# A helical minibinder on the strands of a Potamoivirus chaperonin

The surface covered by the binder was a patch of beta strands, bordered by loops and a helix, on a chaperonin from Potamoivirus. It offered a basic, aromatic region at one end, hydrophobic side chains in the middle and an acidic loop beyond them.

Target sequence, possibly a single domain of the protein: MLTEQSVIDQITVLEDGQIQVRRANKVLRDGVVIAKEYHRHVVFPGADLSKEDARVQLVGQVLHTPEVVAVYEVAMAPVEKTK

Starting binder, 94 residues long: SKIQEESNVLIDEILRELEEAHKKSPIENKRMVTQMTLKVVGLDYIKSAKEIIKVLDEIMGIARELMKISSEEVRKILNIIISKLNEIKALYQQ

Predicted complex (target, then binder):
């Protein structure tokens, strides 16, 4: 019998508040893993967390404060300084 | 598959190196590091070997441009990243 398991097995937070998420997707036949792949994505400060996994939401809620979001948005603005 | 397993090990290593490059880069360069990261994580969603190779080449191009404006320390990291991207490319060219 084929079954599937999907789990967030890594969450990495960068200095600027980026959250890198790794999902492990496994297919099992009779309890034996026969296929495994990873799906990765990034959650930036200020991104909508409502559709993220619960653990990713908790990390984002703690780390993506208004100050972190503001600093990140300034850092990612187009480079046209002092003009 | 075995190619996917070997590729995944290399992708994880590349992401760790990108994390270090990001930390060690001045703020004006972090944008390019993040662009590489997004393309690397995007590889997970590509099925075609031809398109994977195309994206690998795009990432290496960004890395080479970033090297021109990076410290020696970050350039060493970018060289490691390019080397690992070439290892993945070789897997898909077999």
């Amino acid at each position: 019998m084929l079954t599937e398991q999907s789990v967030i097995d890594q969450i990495t937070v960068l200095e600027d508040g980026q959250i890198q998420v790794r999902r492990a997707n496994k297919v099992l036949r009779d309890g034996v893993v026969i296929a495994k792949e990873y799906h990765r994505h990034v959650v930036f400060p200020g991104a909508d967390l409502s559709k993220e996994d619960a653990r990713v939401q908790l990390v984002g809620q703690v780390l993506h404060t208004p100050e972190v979001v503001a600093v990140y948005e300034v850092a990612m603005a187009p480079v046209e300084k002092t003009k | 598959s075995k190619i996917q397993e070997e590729s995944n090990v290399l992708i994880d290593e590349i992401l760790r190196e990108l994390e270090e490059a990001h930390k060690k880069s001045p703020i004006e360069n972090k944008r390019m590091v993040t662009q590489m990261t997004l393309k690397v994580v995007g590889l997970d969603y590509i099925k075609s070997a031809k398109e994977i190779i195309k994206v690998l080449d795009e990432i290496m191009g960004i890395a080479r441009e970033l090297m021109k404006i990076s410290s020696e320390e970050v350039r060493k990291i970018l060289n490691i990243i390019i080397s690992k991207l070439n290892e993945i490319k070789a897997l898909y060219q077999q």

All structures and binding effects described here were model predictions, and experiments might show something different.

The binder met this surface with its first two helices. Each mutant carried a pair of binder substitutions and was compared with the baseline, the best design up to that point.

## The strand around target Arg40

With K23G and Y45R, the binder's predicted hold on the target loosened. Binder Lys23, in helix 1, had only grazed target Glu15, and glycine made no steady contact. In helix 2, Tyr45 had lain against target His39 and Arg40 and hydrogen-bonded to the latter's backbone. Arginine kept the bond but lost the packing, suggesting that the flat ring contributed. Neither substitution was kept.

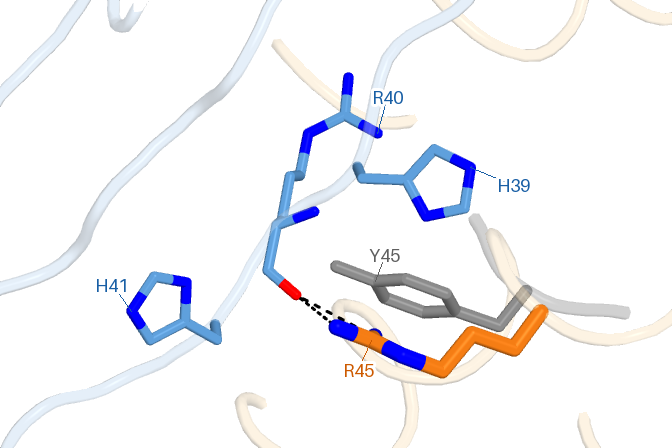
Y45R beside target His39, Arg40 and His41, with the old side chain in gray, the new one in orange and target residues in blue. Here and below, any dashes link polar atoms that lie close in one sampled model; only those that persist from model to model count as bonds in the text.

The binder next received L15Q and K23R, both in helix 1, and the computed outcome was a steep decline. Leu15 had brushed target Arg40, as Lys23 had target Glu15. The mutant could not be placed reliably, so its contacts were unknown. Polar glutamine may have disturbed hydrophobic packing within the binder. The baseline stood.

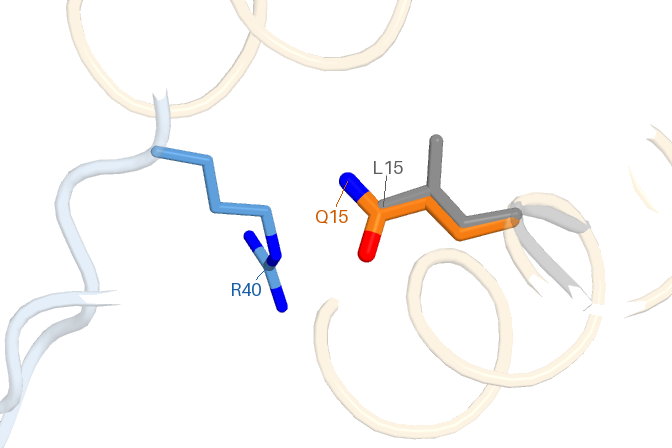
L15Q near target Arg40, with the mutant laid onto the baseline pose.

With V41I and Y45L in helix 2, the target was predicted to be engaged far worse than by the baseline. Both original side chains had rested on target Arg40, and no dependable complex emerged without them. Isoleucine added bulk, while leucine had neither ring nor hydroxyl; either could have been responsible, and both were dropped.

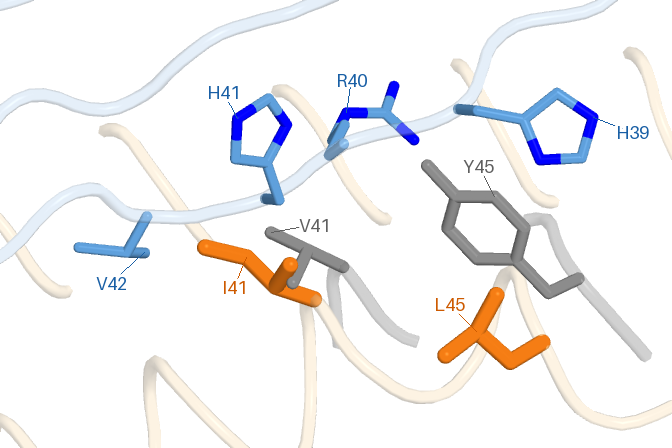
V41I and Y45L beside target His39, Arg40, His41 and Val42.

## From the bordering helix to the basic patch

With R31I and V41A in helix 2, modelled binding weakened sharply. Binder Arg31 had hydrogen-bonded to the backbone of target Ala75 and Ala77 and leaned on target Met76. An isoleucine side chain could not donate such bonds, and alanine offered target Arg40 less surface than valine. These explanations remained inferences, since the discarded mutant's position was uncertain.

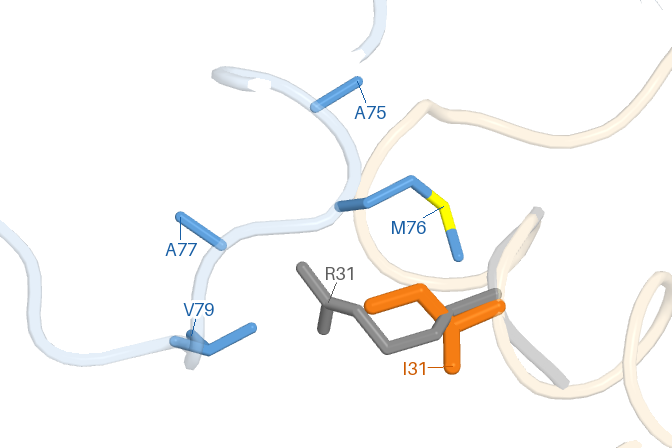
R31I overlaid on the baseline pose, near target Ala75, Met76, Ala77 and Val79.

The mutant carrying N8W and Y45H was expected to bind much more loosely. In helix 1, tryptophan preserved Asn8's contact with target Tyr38 but lost its hydrogen bond to target Arg40. Binder His45 merely skimmed target His39. Both positions had thus let go of the same arginine, a plausible cause, and the pair was set aside.

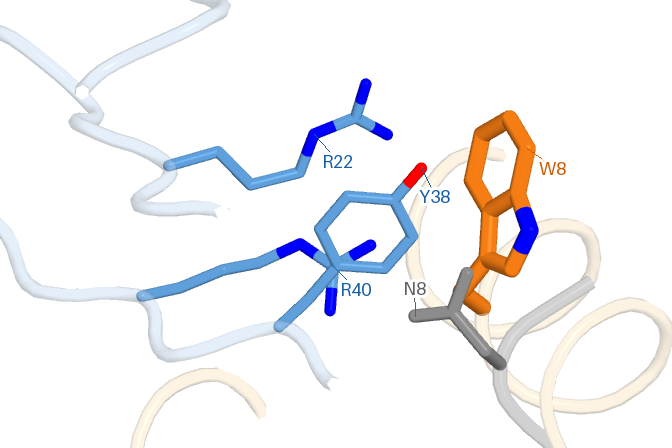
N8W among target Arg22, Tyr38 and Arg40.

With I11V in helix 1 and D44F in helix 2, the computed hold loosened greatly, leaving no trustworthy complex. Binder Ile11 had pressed against target Arg40. Binder Asp44 had nestled along target Tyr38, His39 and Arg40, forming both a salt bridge with that arginine and a hydrogen bond to its backbone. Replacing this carboxylate with a bulky ring probably hurt, although the shorter valine may have too. Neither was retained.

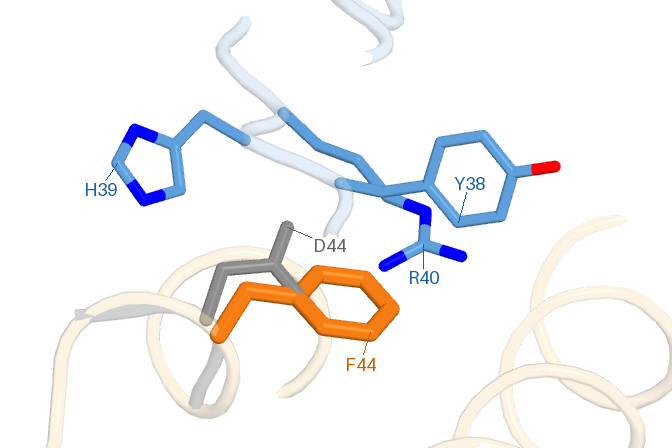
D44F superimposed on the baseline pose, beside target Tyr38, His39 and Arg40.

L15I and D44E were then introduced, and the predicted result was a large decline. No reliable placement showed what became of their contacts around target Arg40. Glutamate preserved the charge but added a methylene, so reach may have mattered at position 44; beta-branched isoleucine may also have suited helix 1 less well. The baseline was unchanged.

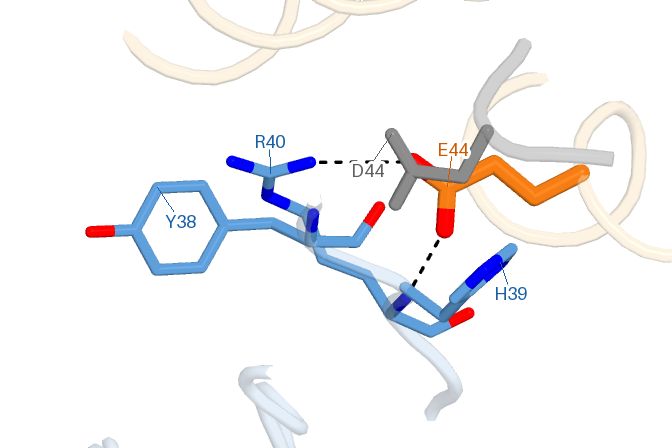
D44E beside target Tyr38, His39 and Arg40.

With D12K and K23E in helix 1, modelled engagement fell far below the baseline's. Binder Asp12 had formed salt bridges with target Arg22 and Arg40, while Lys23 lay near target Glu15. In that arrangement, both reversals would have brought like charges together, perhaps explaining why no convincing complex appeared. Both were discarded.

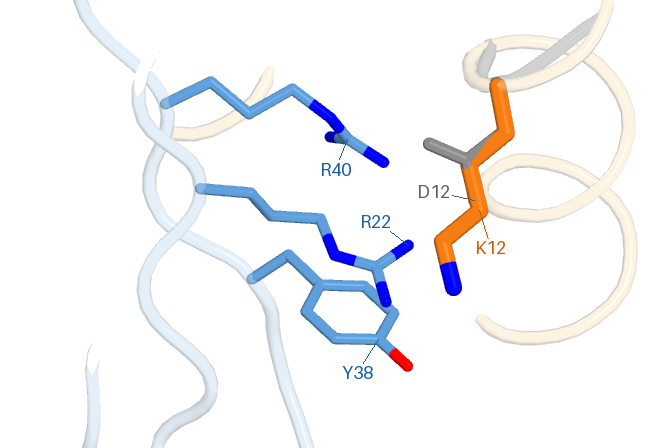
D12K laid onto the baseline pose, near target Arg22, Tyr38 and Arg40.

## Along the binder's second helix

With R31F and T34S, predicted binding weakened greatly. Phenylalanine still met target Met76 but lost arginine's bonds to the target backbone. Serine kept Thr34's hydrogen bond to target Gln18 but, lacking the methyl group, no longer rested on target Phe44. Binder Asp44 also lost its packing against target Tyr38. These losses may have added up, and the mutant was dropped.

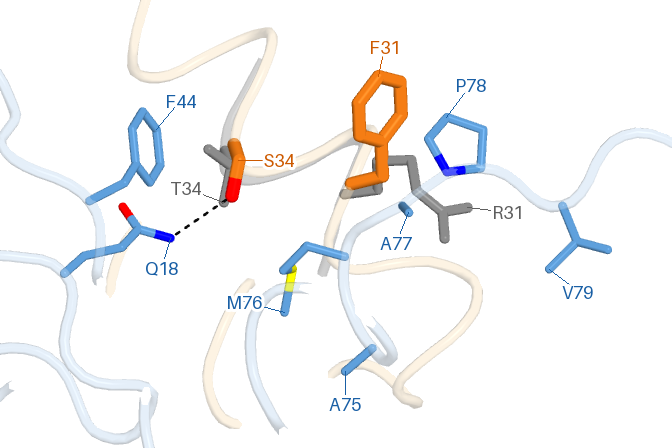
R31F and T34S with target Gln18, Phe44 and Ala75 through Val79.

Another mutant combined K30R and Y45F, and computed binding declined steeply. Binder Lys30 had made only glancing contact with target Glu15. Phenylalanine kept Tyr45's ring but removed its hydroxyl, the likely partner for the backbone of target Arg40. Without a credible complex, the cause stayed uncertain, and neither substitution went forward.

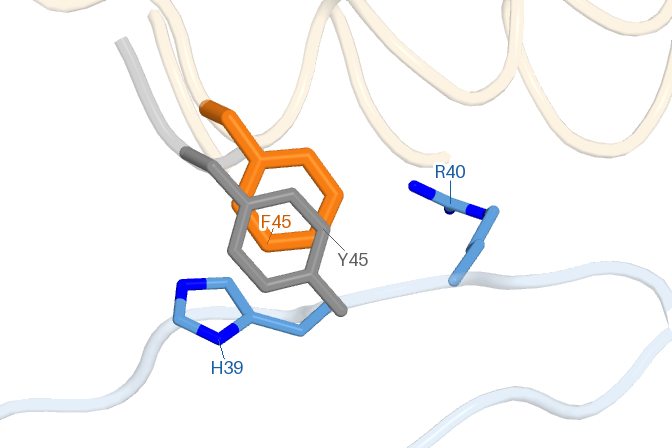
Y45F next to target His39 and Arg40.

With R31M and T34D in place, predicted engagement was worse than the baseline's. Methionine lost the bonds to the target backbone and scarcely reached target Met76. Aspartate maintained the contacts with target Gln18 and Phe44, and binder Val41 gained packing against target Val42. The loss of Arg31 therefore seemed the likelier cause. The baseline stood.

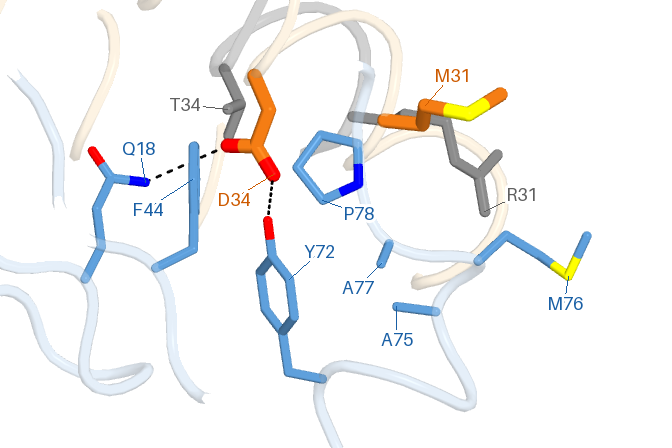
T34D and R31M with target Gln18, Phe44, Tyr72 and Ala75 through Pro78.

## The surface around target Leu14

With K23R and T37I, modelled binding improved, and this mutant became the baseline. Binder Arg23 grazed target Glu15, as lysine had. In helix 2, Thr37 had lightly touched target Gln20 and Val42; isoleucine also brushed target Leu14 and Gln18, while binder Val41 settled against target Val42. A fuller hydrophobic fit was a reasonable explanation, although neither substitution was tested alone. K23R's presence here also cast suspicion on L15Q for the earlier decline.

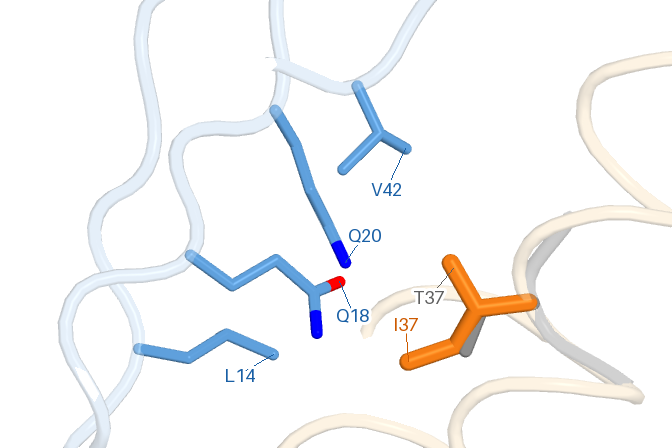
T37I among target Leu14, Gln18, Gln20 and Val42.

Adding E19K and G61K gave a mutant expected to bind more tightly, and both were carried forward. In helix 1, Lys19 kept glutamate's contact with target Leu14 and extended to target Thr12, perhaps through its longer hydrocarbon stem. Binder Thr34 gained contact with target Met76. Position 61, in helix 3, had no steady target contact before or after, but replacing glycine could have stabilized that helix.

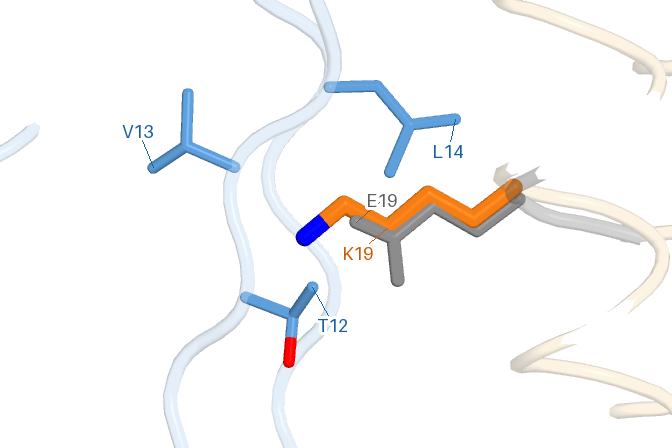
E19K beside target Thr12, Val13 and Leu14.

With K19A and P26L, the predicted hold loosened relative to this new baseline. Alanine lost target Thr12 and only skimmed target Leu14, consistent with a need for length at position 19. Binder position 26, in a loop, made no lasting target contact as either residue, though removing proline might have altered the turn. The pair was not kept.

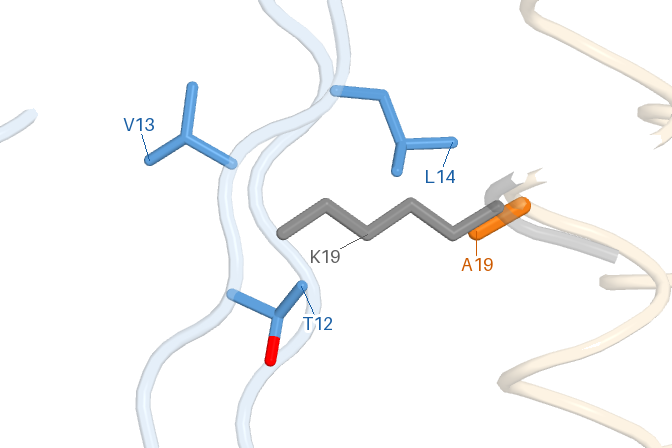
K19A beside target Thr12, Val13 and Leu14.

## The strand from target Tyr38 to Val42

L15F and Y45F were made together, and the computed outcome was a large decline, with no secure placement. Phenylalanine may have crowded the space where Leu15 had brushed target Arg40, and position 45 again lacked the hydroxyl that probably bonded to the target backbone. The baseline remained.

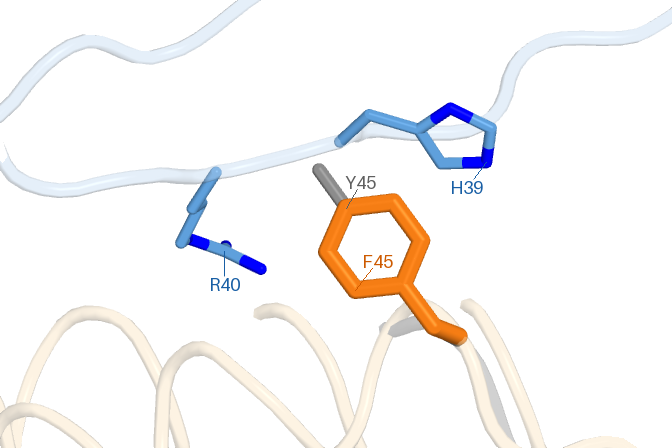
Y45F overlaid on the baseline pose, beside target His39 and Arg40.

With D44E and Y45L in place, modelled engagement was far worse than the baseline's. The original neighbours had both packed against target His39 and Arg40 and bonded to the strand's backbone. The new contacts could not be established, but a longer acid and a nonpolar leucine probably matched that geometry poorly. Both were dropped.

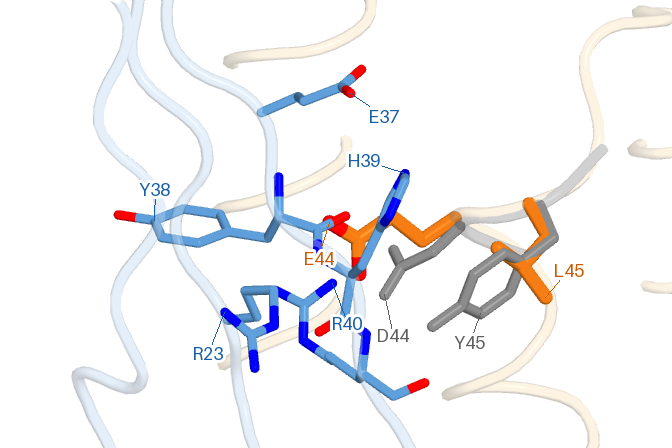
Y45L and D44E laid onto the baseline pose, with target Arg23 and Glu37 through Arg40.

With H22N and V41T, predicted binding weakened severely, and no reliable complex resulted. Binder His22, in helix 1, had lain against target Leu14 and Asp16, hydrogen-bonding to the latter; asparagine may have fallen short. Threonine resembled Val41 in shape but put a hydroxyl where valine had packed against target Arg40 and Val42. Neither was adopted.

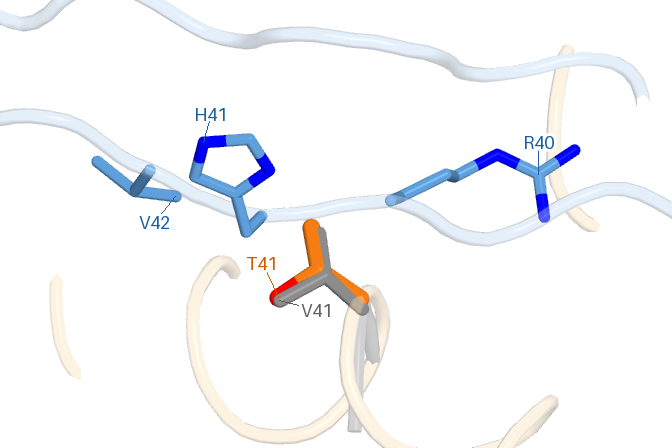
V41T superimposed on the baseline pose, near target Arg40, His41 and Val42.

## The interface as a whole

The best design carried E19K, K23R, T37I and G61K: SKIQEESNVLIDEILRELKEAHRKSPIENKRMVTQMILKVVGLDYIKSAKEIIKVLDEIMKIARELMKISSEEVRKILNIIISKLNEIKALYQQ

It was predicted to bind far better than the starting design, with a confidently modelled interface that included a salt bridge from binder Lys30 to target Glu15.

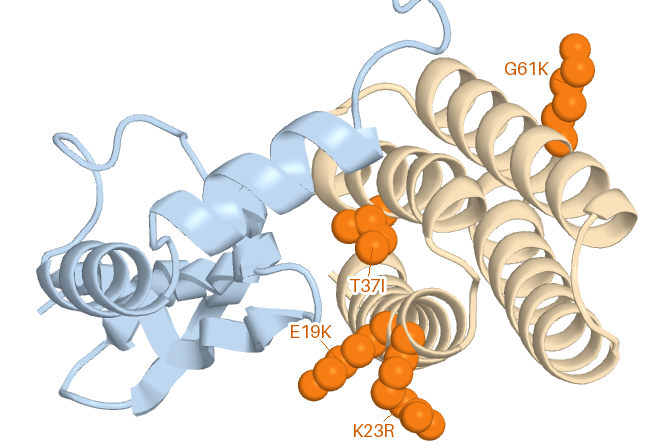
The final complex, with the target in pale blue, the binder in pale orange and side chains that differ from the start as orange spheres.

The predictions favored a binder that surrounded target Arg40, using aspartates at positions 12 and 44, hydrophobic side chains at 11, 15 and 41, and a tyrosine at 45 that could both pack and hydrogen-bond. Elsewhere they favored binder Arg31 for reaching the target backbone, Thr34 and His22 for combining packing with hydrogen bonds, and a long side chain at 19. Binder Ile37 and the unvaried Leu38 covered the hydrophobic middle.

Because substitutions came in pairs, these individual preferences remained inferences. The changes to avoid, by these predictions, were placing like charges face to face, removing hydrogen bonds to the target backbone, and reshaping the side chains around target Arg40, where even conservative substitutions accompanied large losses in computed binding.